The target is a bacterial pyridoxamine 5'-phosphate oxidase N-terminal domain-containing protein.

Target sequence: MSVAELDRHRYLCLATVRRNGSEVRTPVWFASADGKLYVFSAGNSGKVKRLRHSSRARVAPCDARGGVRGDWREVTARVVTDRRLIERAHDALRAKYGWQLRILDLFARLAGRIERRAWIEIE

Starting antibody Fv, with VH and VL each numbered sequentially: VH: QVQLVQSGAEVKKPGASVKVSCKAFGYTFFDYMIHWVRQAPGQGLEWVGWIVPASGLINYAQKFQGRVTMTRDTSISTAYMELSRLRSDDTAVYYCARFDLPLTKLDIWGQGTMVTVSS VL: DIQMTQSPSSVSASVGDRVTIACRASESIRTALNWYQQRPGKAPQLLIYAADTLESGVPSRFSGSGSGTDFTLTINSLQPEDFATYYCQQGYSPSWTFGGGTKLEIK

The two are predicted to dock like this:
């Protein structure tokens, strides 16, 4: 399943790996840009901590509760810090989720969390 | 335990205003949007608008622009919808519903408030 | 506003039948479509969100499909408790709209 085909789905199940090798699966919002996928999460989230330890990951399209709807794909997921890249990823998510992302951003700004987001590039 | 409880039925004359309340229980009111939806007797569902309780940001259906005001009081976890210059075709059950933004769904509905507009 | 056209407006069917309800958007809403069930005298209840995702507790005989402008709700093996009115609703635009509803009557 191509990146463009994945992007037609609303949720992506992102499986990140603990130190012991076990997976933790989380459904996430995501968007494609430049042939890659982008996700954000709270900077102190478990998935972000796991990705700082290992960039190995798997993804599959899923429903909002993480019920898988397609084949798993082995990927590399890494936390990114380049501001230009983050702005492009954020723009891709705004184009995909529209007004809903803008309101989610408003909640994050009001809670003081917007700058504490981690951005994840998936390839 | 999670629920939305609305104010009681109202009977109004044409030209009056009505203010319906919607009190949230069992969840953090600040964290969710509230939508208002009405249903005239024997008719379908009609979206009236939404409010973000955290900021007071609103969006109204074009049909109700200039007649509807949505507010909230976060200290008592309550949303309000006020409809002015009432006319007989505003007779409907008015529902509030909680919107889970990340999951994009209306998961909890209030019981509805019947508003009757008659002379 | 994005107009939602729902068809048929009513349908009569027997227990055990397969019923399909259509919903058409006036412009692409991608997969931002929800389905609700409303039983007489009750508030609506969410059945399906994001076009094809069943809400928790909804029986597997319900399914949704579609993207873009054309969407369907399917009920396989209709049960007596499925007698209700069904509404689609788009959430793609910040200004929401509902379909006109489909009343499902059991023969």
């Amino acid at each position: 399943m191509s990146v463009a085909e994945l992007d037609r789905h609303r949720y992506l199940c992102l499986a990140t790996v603990r130190r012991n090798g076990s997976e933790v699966r989380t459904p996430v919002w995501f968007a494609s840009a430049d042939g890659k996928l982008y996700v954000f999460s709270a900077g102190n989230s478990g998935k972000v901590k796991r990705l700082r330890h290992s960039s190995r990951a798997r993804v599959a399209p899923c429903d909002a509760r993480g019920g898988v709807r397609g084949d798993w794909r082995e990927v590399t997921a890494r936390v990114v810090t380049d501001r230009r890249l983050i702005e492009r990823a954020h723009d891709a998510l705004r184009a995909k989720y529209g007004w809903q992302l803008r309101i989610l951003d408003l909640f994050a700004r009001l809670a003081g969390r917007i700058e504490r987001r981690a951005w994840i590039e998936i390839e | 335990q999670v629920q939305l409880v609305q104010s009681g039925a109202e009977v109004k004359k044409p030209g009056a205003s009505v203010k319906v309340s919607c009190k949230a229980f069992g969840y953090t009111f600040f964290d969710y949007m509230i939508h208002w939806v009405r249903q005239a007797p024997g008719q379908g569902l009609e979206w009236v608008g939404w409010i973000v309780p955290a900021s007071g940001l609103i969006n109204y259906a074009q049909k109700f622009q200039g007649r509807v005001t949505m507010t909230r009081d976060t200290s008592i976890s309550t949303a309000y919808m006020e409809l002015s210059r009432l006319r007989s075709d505003d007779t409907a059950v008015y529902y509030c519903a909680r919107f889970d933004l990340p999951l994009t769904k209306l998961d909890i509905w209030g019981q509805g408030t019947m508003v009757t507009v008659s002379s | 506003d994005i107009q939602m056209t729902q068809s048929p407006s009513s349908v009569s069917a027997s227990v055990g039948d397969r019923v399909t309800i259509a919903c058409r958007a006036s412009e692409s809403i991608r997969t931002a479509l929800n389905w609700y069930q409303q039983r007489p005298g009750k508030a609506p209840q969410l059945l399906i969100y994001a076009a094809d995702t069943l809400e928790s507790g909804v029986p597997s005989r319900f399914s949704g499909s579609g993207s873009g402008t054309d969407f369907t709700l399917t009920i396989n093996s209709l049960q007596p408790e499925d007698f209700a009115t069904y509404y689609c609703q788009q959430g793609y635009s910040p200004s929401w709209t509902f379909g006109g509803g489909t009343k499902l009557e059991i023969k």

All structures and binding outcomes here are computed predictions, not measurements.

## Design 1: VL positions 56 and 94

Problem: How does VL Ser56Lys + VL Pro94Val compare with the starting design?

Solution: The modelled interaction gets weaker. Originally, VL Ser56 in CDR-L2 grazes target Arg65, and VL Pro94 in CDR-L3 rests against target Trp99. The variant cannot be placed reliably on the target. Losing the rigid proline may be the cost, but the two mutations are not separated. The starting design remains the current lead.

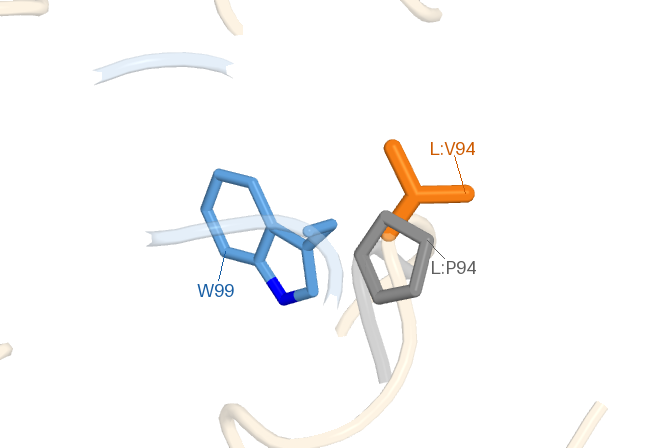
VL Pro94Val beside target Trp99, with the old side chain gray, the new one orange and the target blue. In every panel, a dashed line is a polar contact in that particular model; the text counts only contacts that most of the models share.

## Design 2: VL position 52

Problem: What happens when VL Asp52Gln removes a negative charge from CDR-L2?

Solution: The mutation is computed to be unfavorable and is dropped. The aspartate forms a salt bridge with target Arg69, which neutral glutamine cannot reproduce. That loss is the likely cause, although the variant gives no dependable structure to check.

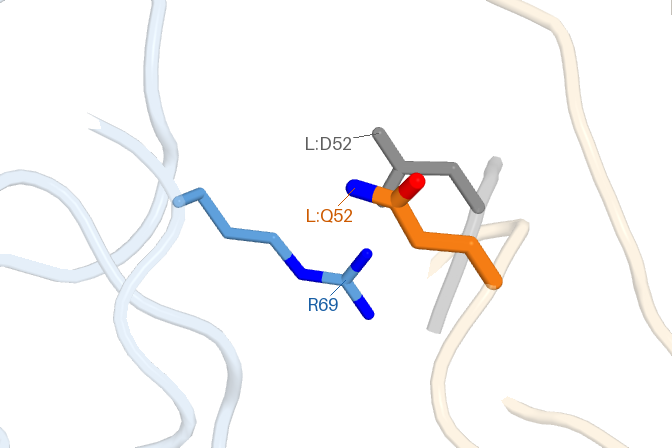
VL Asp52Gln with target Arg69.

## Design 3: VL position 96

Problem: What does the smaller ring of VL Trp96Phe do in CDR-L3?

Solution: The modelled interaction gets stronger, making this the current lead. Both rings lie against target Trp99. Elsewhere, VH Leu57 now meets target Leu106, VH Leu101 reaches target Trp99, and VH Thr104 hydrogen-bonds to target Gln100. The smaller ring may let neighboring loops settle closer.

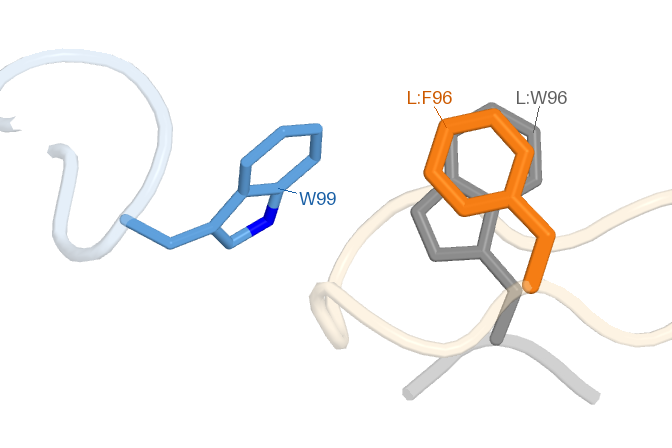
VL Trp96Phe next to target Trp99.

## Design 4: VL position 96

Problem: How does shrinking the same side chain further, with VL Phe96Val, turn out?

Solution: It is computed to be strongly unfavorable. Phenylalanine packs against target Trp99, whereas valine leaves no credible bound arrangement. Valine is probably too short to fill a space that suits a single aromatic ring. VL Phe96 stays.

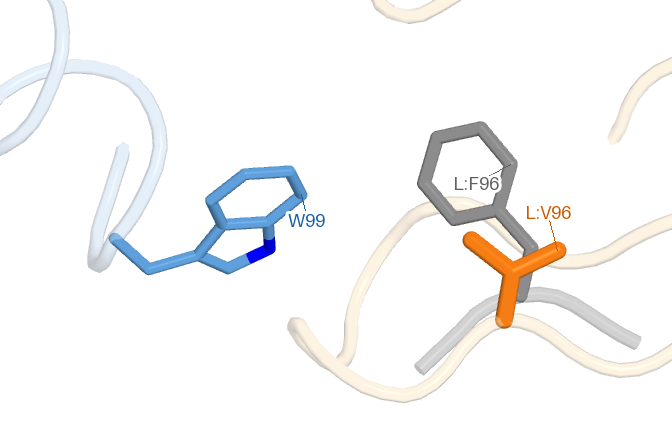
VL Phe96Val next to target Trp99.

## Design 5: VH positions 32 and 102

Problem: What follows from VH Tyr32Ile + VH Pro102Asp?

Solution: The modelled interaction gets much weaker, so neither is kept. In the current lead, VH Tyr32 in CDR-H1 brushes target Phe107, and the backbone of VH Pro102 in CDR-H3 hydrogen-bonds to target Tyr11 and Trp29. The variant's placement is uncertain. Aspartate could loosen the loop or bury a charge among aromatic rings, but either mutation may be responsible.

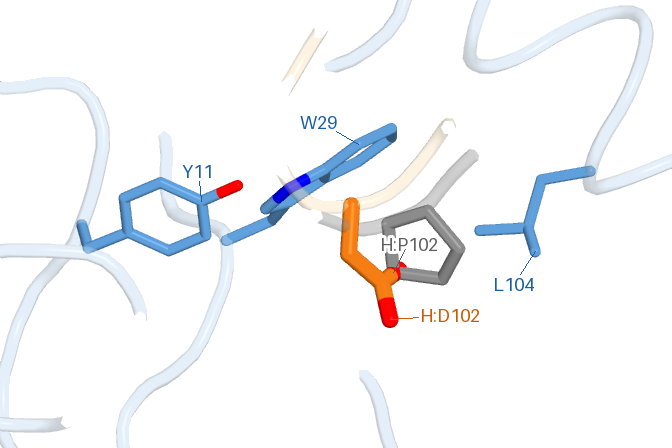
VH Pro102Asp with target Tyr11, Trp29 and Leu104.

## Design 6: VH position 32

Problem: What is the effect of removing just a hydroxyl, with VH Tyr32Phe?

Solution: The modelled interaction is essentially unchanged, and the current lead stands. The faint contact with target Phe107 fades, and VH Leu57 leaves target Leu106. Neither these contacts nor the hydroxyl seems to matter much.

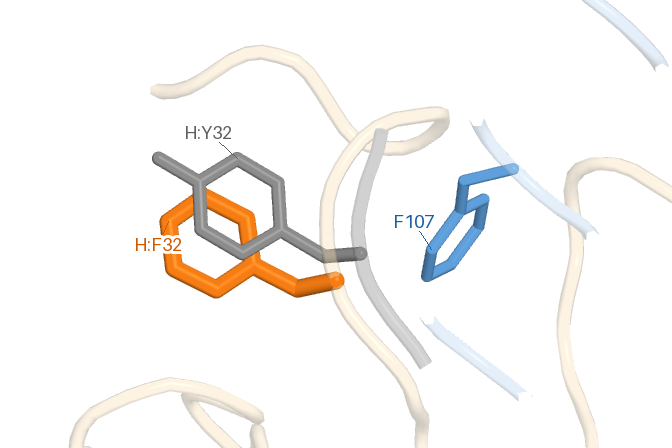
VH Tyr32Phe with target Phe107.

## Design 7: VH position 101

Problem: How does VH Leu101Val, which shortens a CDR-H3 side chain, fare?

Solution: It is computed to be favorable and joins the current lead. Leucine touches target Trp99, Gln100, Ile103, Leu104 and Phe107; here valine keeps only target Gln100, Ile103 and Leu104. VH Pro102 gains packing against target Leu104, while VH Trp50, Leu57 and Leu103 lose theirs against target Ile103, Leu106 and Ala64, respectively. A compact side chain may seat the loop better, but the contacts alone do not explain the gain.

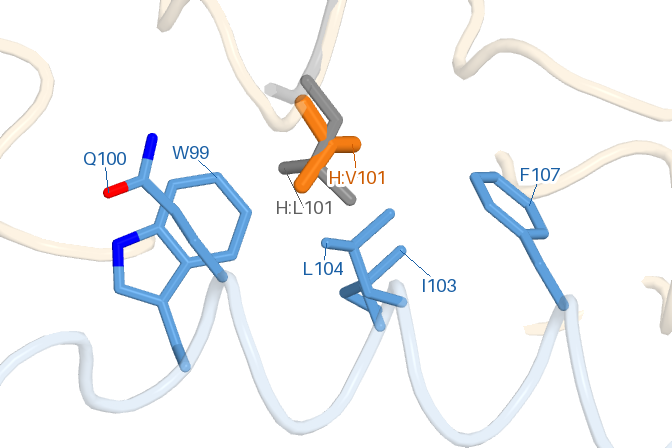
VH Leu101Val among target Trp99, Gln100, Ile103, Leu104 and Phe107.

## Design 8: VL position 93

Problem: What happens when VL Ser93Ile puts a branched hydrophobic residue in CDR-L3?

Solution: A much weaker modelled interaction results, and serine is retained. Serine only skims target Trp99, yet isoleucine yields no reliable complex. The added bulk may crowd or reshape the loop around that tryptophan.

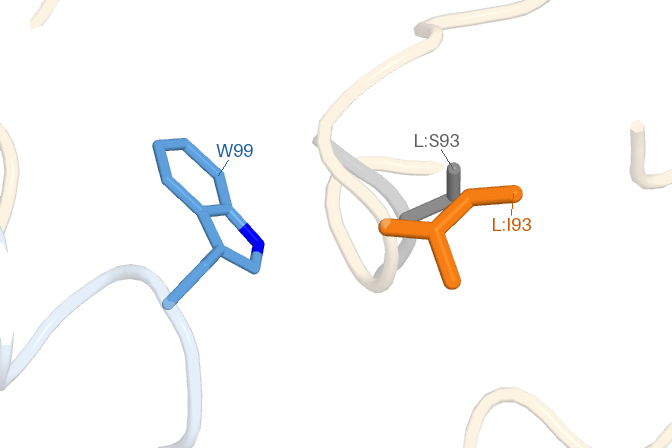
VL Ser93Ile, laid onto the earlier design's pose, with target Trp99.

## Design 9: VL position 94

Problem: What does VL Pro94Trp do one position along?

Solution: This mutation is computed to be highly unfavorable and is set aside. Proline sits against target Trp99; with tryptophan, the binder has no well-defined position. Proline probably supplies both a snug fit and a fixed loop shape, consistent with Design 1.

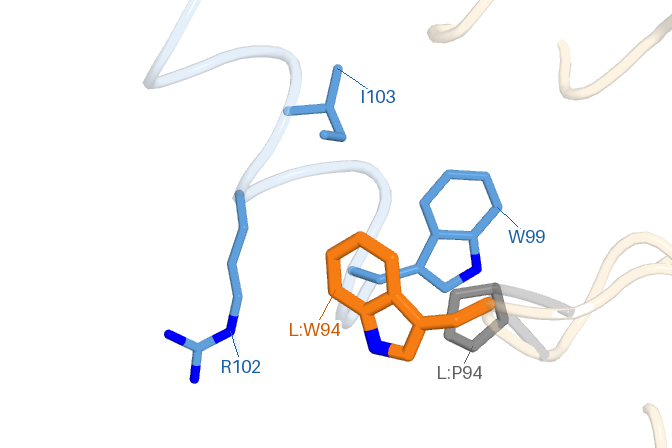
VL Pro94Trp, laid onto the earlier design's pose, with target Trp99, Arg102 and Ile103.

## Design 10: VH position 104 and VL position 56

Problem: How does VH Thr104Ala + VL Ser56Gln compare with the current lead?

Solution: The pair is computed to be roughly neutral and is not carried forward. VH Thr104 in CDR-H3 hydrogen-bonds to target Arg10 and Gln100, which alanine hardly reaches. At VL position 56, either residue just grazes target Arg65. The threonine's bonds appear dispensable, unless the glutamine somehow compensates.

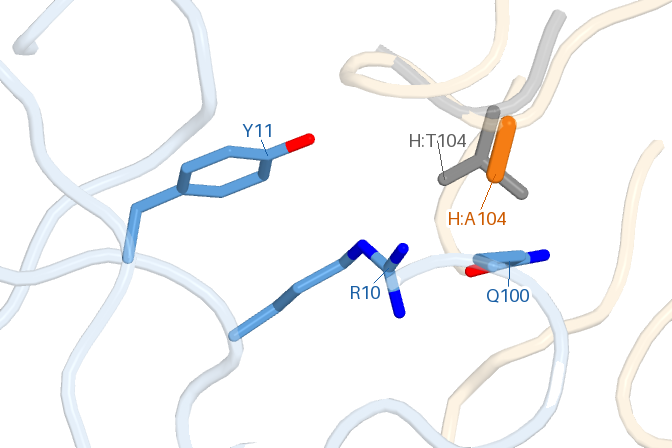
VH Thr104Ala with target Arg10, Tyr11 and Gln100.

## Design 11: VL positions 32 and 91

Problem: What comes of adding polar side chains with VL Ala32Asn + VL Gly91Asp?

Solution: The modelled interaction gets stronger, and both enter the current lead. In CDR-L1, alanine has no consistent partner, while VL Asn32 hydrogen-bonds to target Arg10 and Gln100. In CDR-L3, VL Asp91 keeps glycine's backbone bond to target Trp99 and adds one to target Gln100. VH Thr104 loses its bond to target Gln100 but packs against target Arg10. The new polar network plausibly explains the gain, though neither mutation can be credited alone.

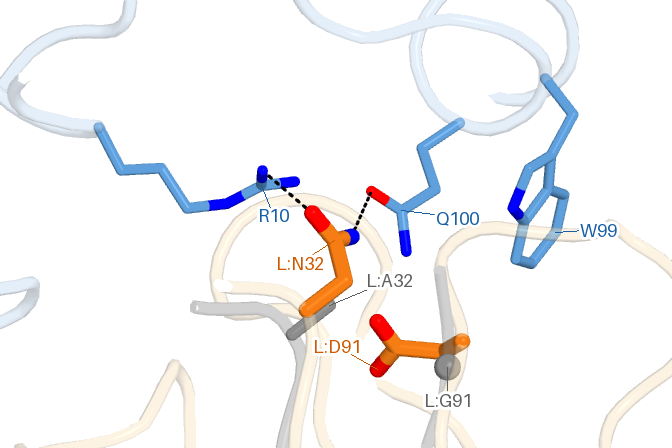
VL Ala32Asn + VL Gly91Asp with target Arg10, Trp99 and Gln100.

## Design 12: VH position 50

Problem: What does VH Trp50Phe do in CDR-H2?

Solution: It makes the modelled interaction far weaker, so tryptophan stays. Tryptophan touches target Ile103 only lightly, and phenylalanine makes no lasting contact. So small a difference does not explain the drop; perhaps the larger ring supports the surrounding loops.

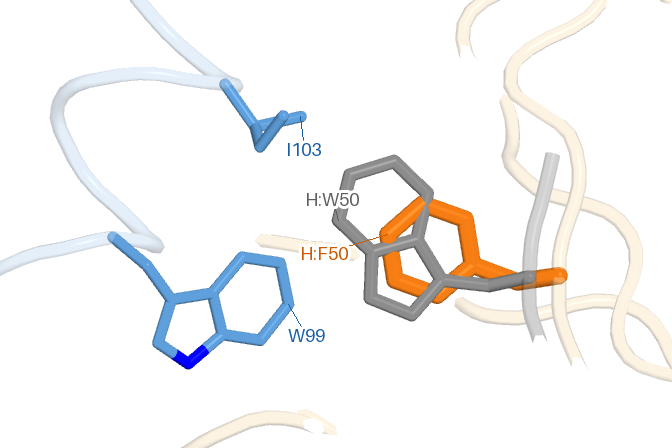
VH Trp50Phe with target Trp99 and Ile103.

## Design 13: VH position 99

Problem: What is the effect of adding a hydroxyl in CDR-H3, with VH Phe99Tyr?

Solution: The mutation is computed to be favorable, and the current lead adopts it. Tyrosine preserves the ring's packing against target Trp99 and adds a hydrogen bond to target Gln100. It likely suits this spot because an aromatic surface and a polar amide lie side by side.

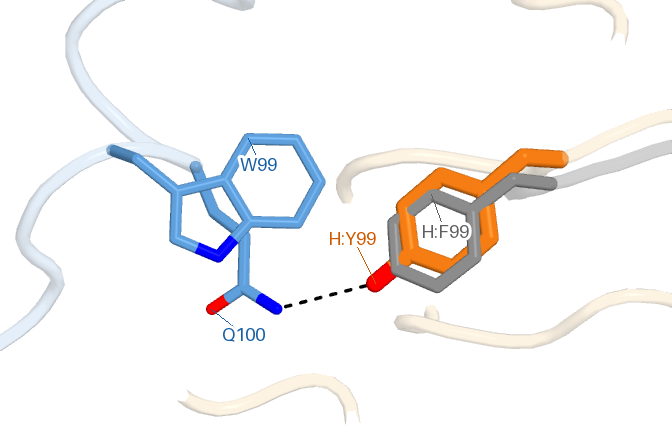
VH Phe99Tyr with target Trp99 and Gln100.

## Design 14: VL position 93

Problem: How does the long, charged side chain of VL Ser93Lys fare?

Solution: The modelled interaction gets weaker, and lysine is not kept. Both residues merely brush target Trp99. However, VL Pro94 loses its packing there, and the hydrogen bonds from VL Asp91 to target Gln100 and VH Thr104 to target Arg10 disappear. VH Trp50 and Val52 gain packing against target Ile103, suggesting that a larger residue shifts the binder away from better contacts.

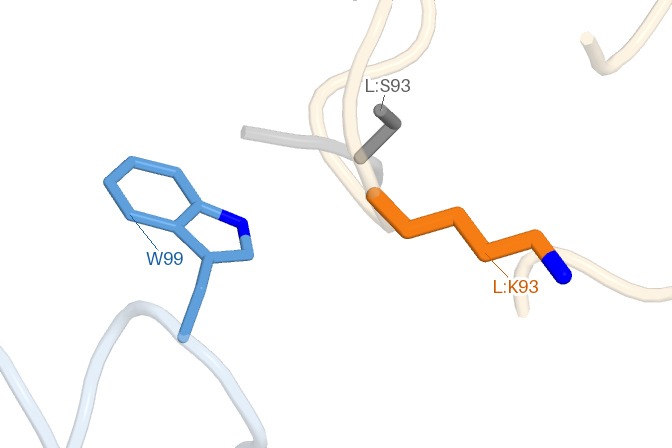
VL Ser93Lys beside target Trp99.

## Design 15: VH position 102 and VL position 92

Problem: What happens with VH Pro102Met + VL Tyr92Val, one mutation in each CDR3?

Solution: The modelled interaction stays about level, leaving the current lead in place. VH Met102 retains the backbone bonds to target Tyr11 and Trp29 and the contact with target Leu104, adding packing against target Trp29. VL Val92 retains the backbone bond to target Trp99. VH Val101 loses an apparently intermittent contact with target Phe107. Both positions bond through the backbone, which may explain the tolerance.

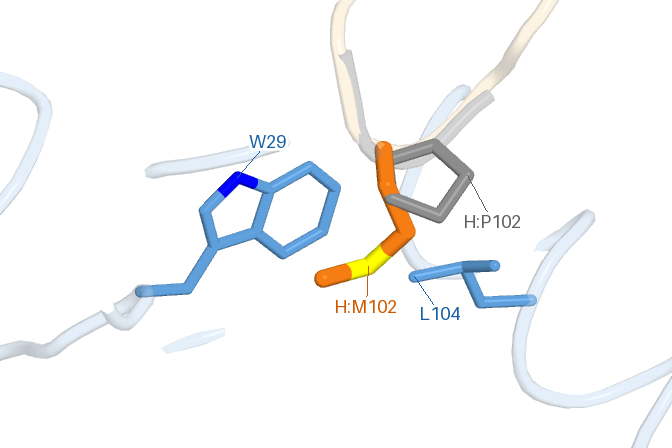
VH Pro102Met with target Trp29 and Leu104.

## Design 16: VL position 91

Problem: What does an aromatic ring do in CDR-L3, with VL Asp91Tyr?

Solution: It is computed to be unfavorable, so aspartate remains. The backbone bond to target Trp99 survives, but the one to target Gln100 is lost. VH Thr104 also loses its bond to target Arg10, while VH Tyr99 gains packing against target Gln100. The bulky ring probably disturbs the polar network.

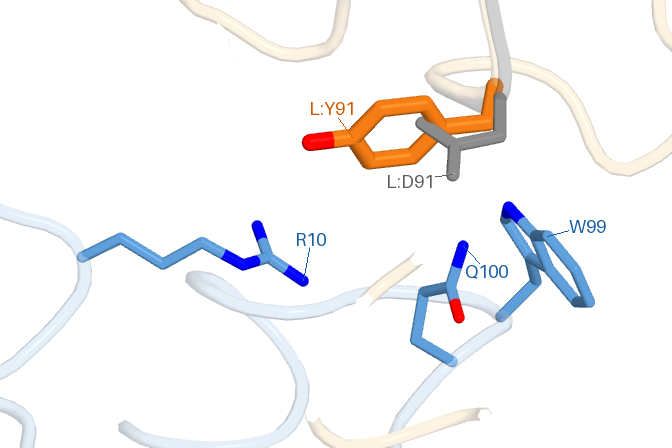
VL Asp91Tyr with target Arg10, Trp99 and Gln100.

## What the predictions favor

The best overall is Design 13, carrying VH Phe99Tyr + VH Leu101Val + VL Ala32Asn + VL Gly91Asp + VL Trp96Phe. Its modelled interaction is far stronger than the starting design's, and its interface is predicted with confidence.

Final sequence: VH: QVQLVQSGAEVKKPGASVKVSCKAFGYTFFDYMIHWVRQAPGQGLEWVGWIVPASGLINYAQKFQGRVTMTRDTSISTAYMELSRLRSDDTAVYYCARYDVPLTKLDIWGQGTMVTVSS VL: DIQMTQSPSSVSASVGDRVTIACRASESIRTNLNWYQQRPGKAPQLLIYAADTLESGVPSRFSGSGSGTDFTLTINSLQPEDFATYYCQQDYSPSFTFGGGTKLEIK

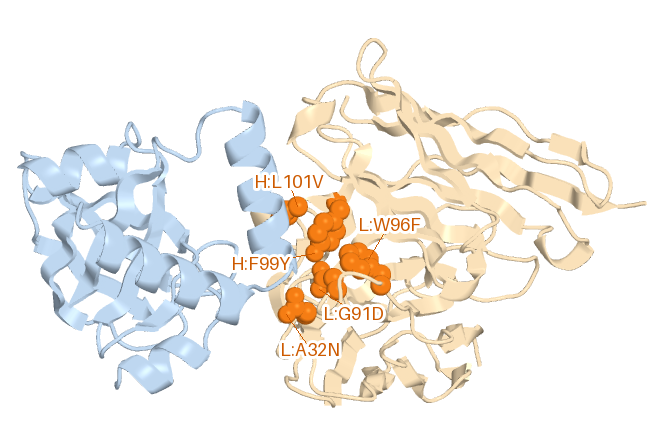
The final complex, with the target pale blue, the binder pale orange and side chains differing from the start as orange spheres.

The predictions favor a close hydrophobic fit along the target's helical surface from Trp99 to Phe107. VH Met33, VH Tyr99, VL Pro94 and VL Phe96 surround target Trp99. Fit matters more than bulk: phenylalanine outranks both tryptophan and valine at VL position 96, and valine outranks leucine at VH position 101.

They also favor polar partners for target Arg10 and Gln100, supplied by the VL Asn32 and Asp91 pair and by VH Tyr99, and an acidic VL Asp52 facing target Arg69. VH position 102 and VL position 92 contribute backbone bonds and tolerate some side-chain change.

The predictions argue against enlarging VL Ser93, replacing VL Pro94, placing a bulky ring at VL position 91, neutralizing VL Asp52, or combining VH Tyr32Ile + VH Pro102Asp. They also disfavor shrinking VH Trp50: a residue with little target contact is not necessarily free to change.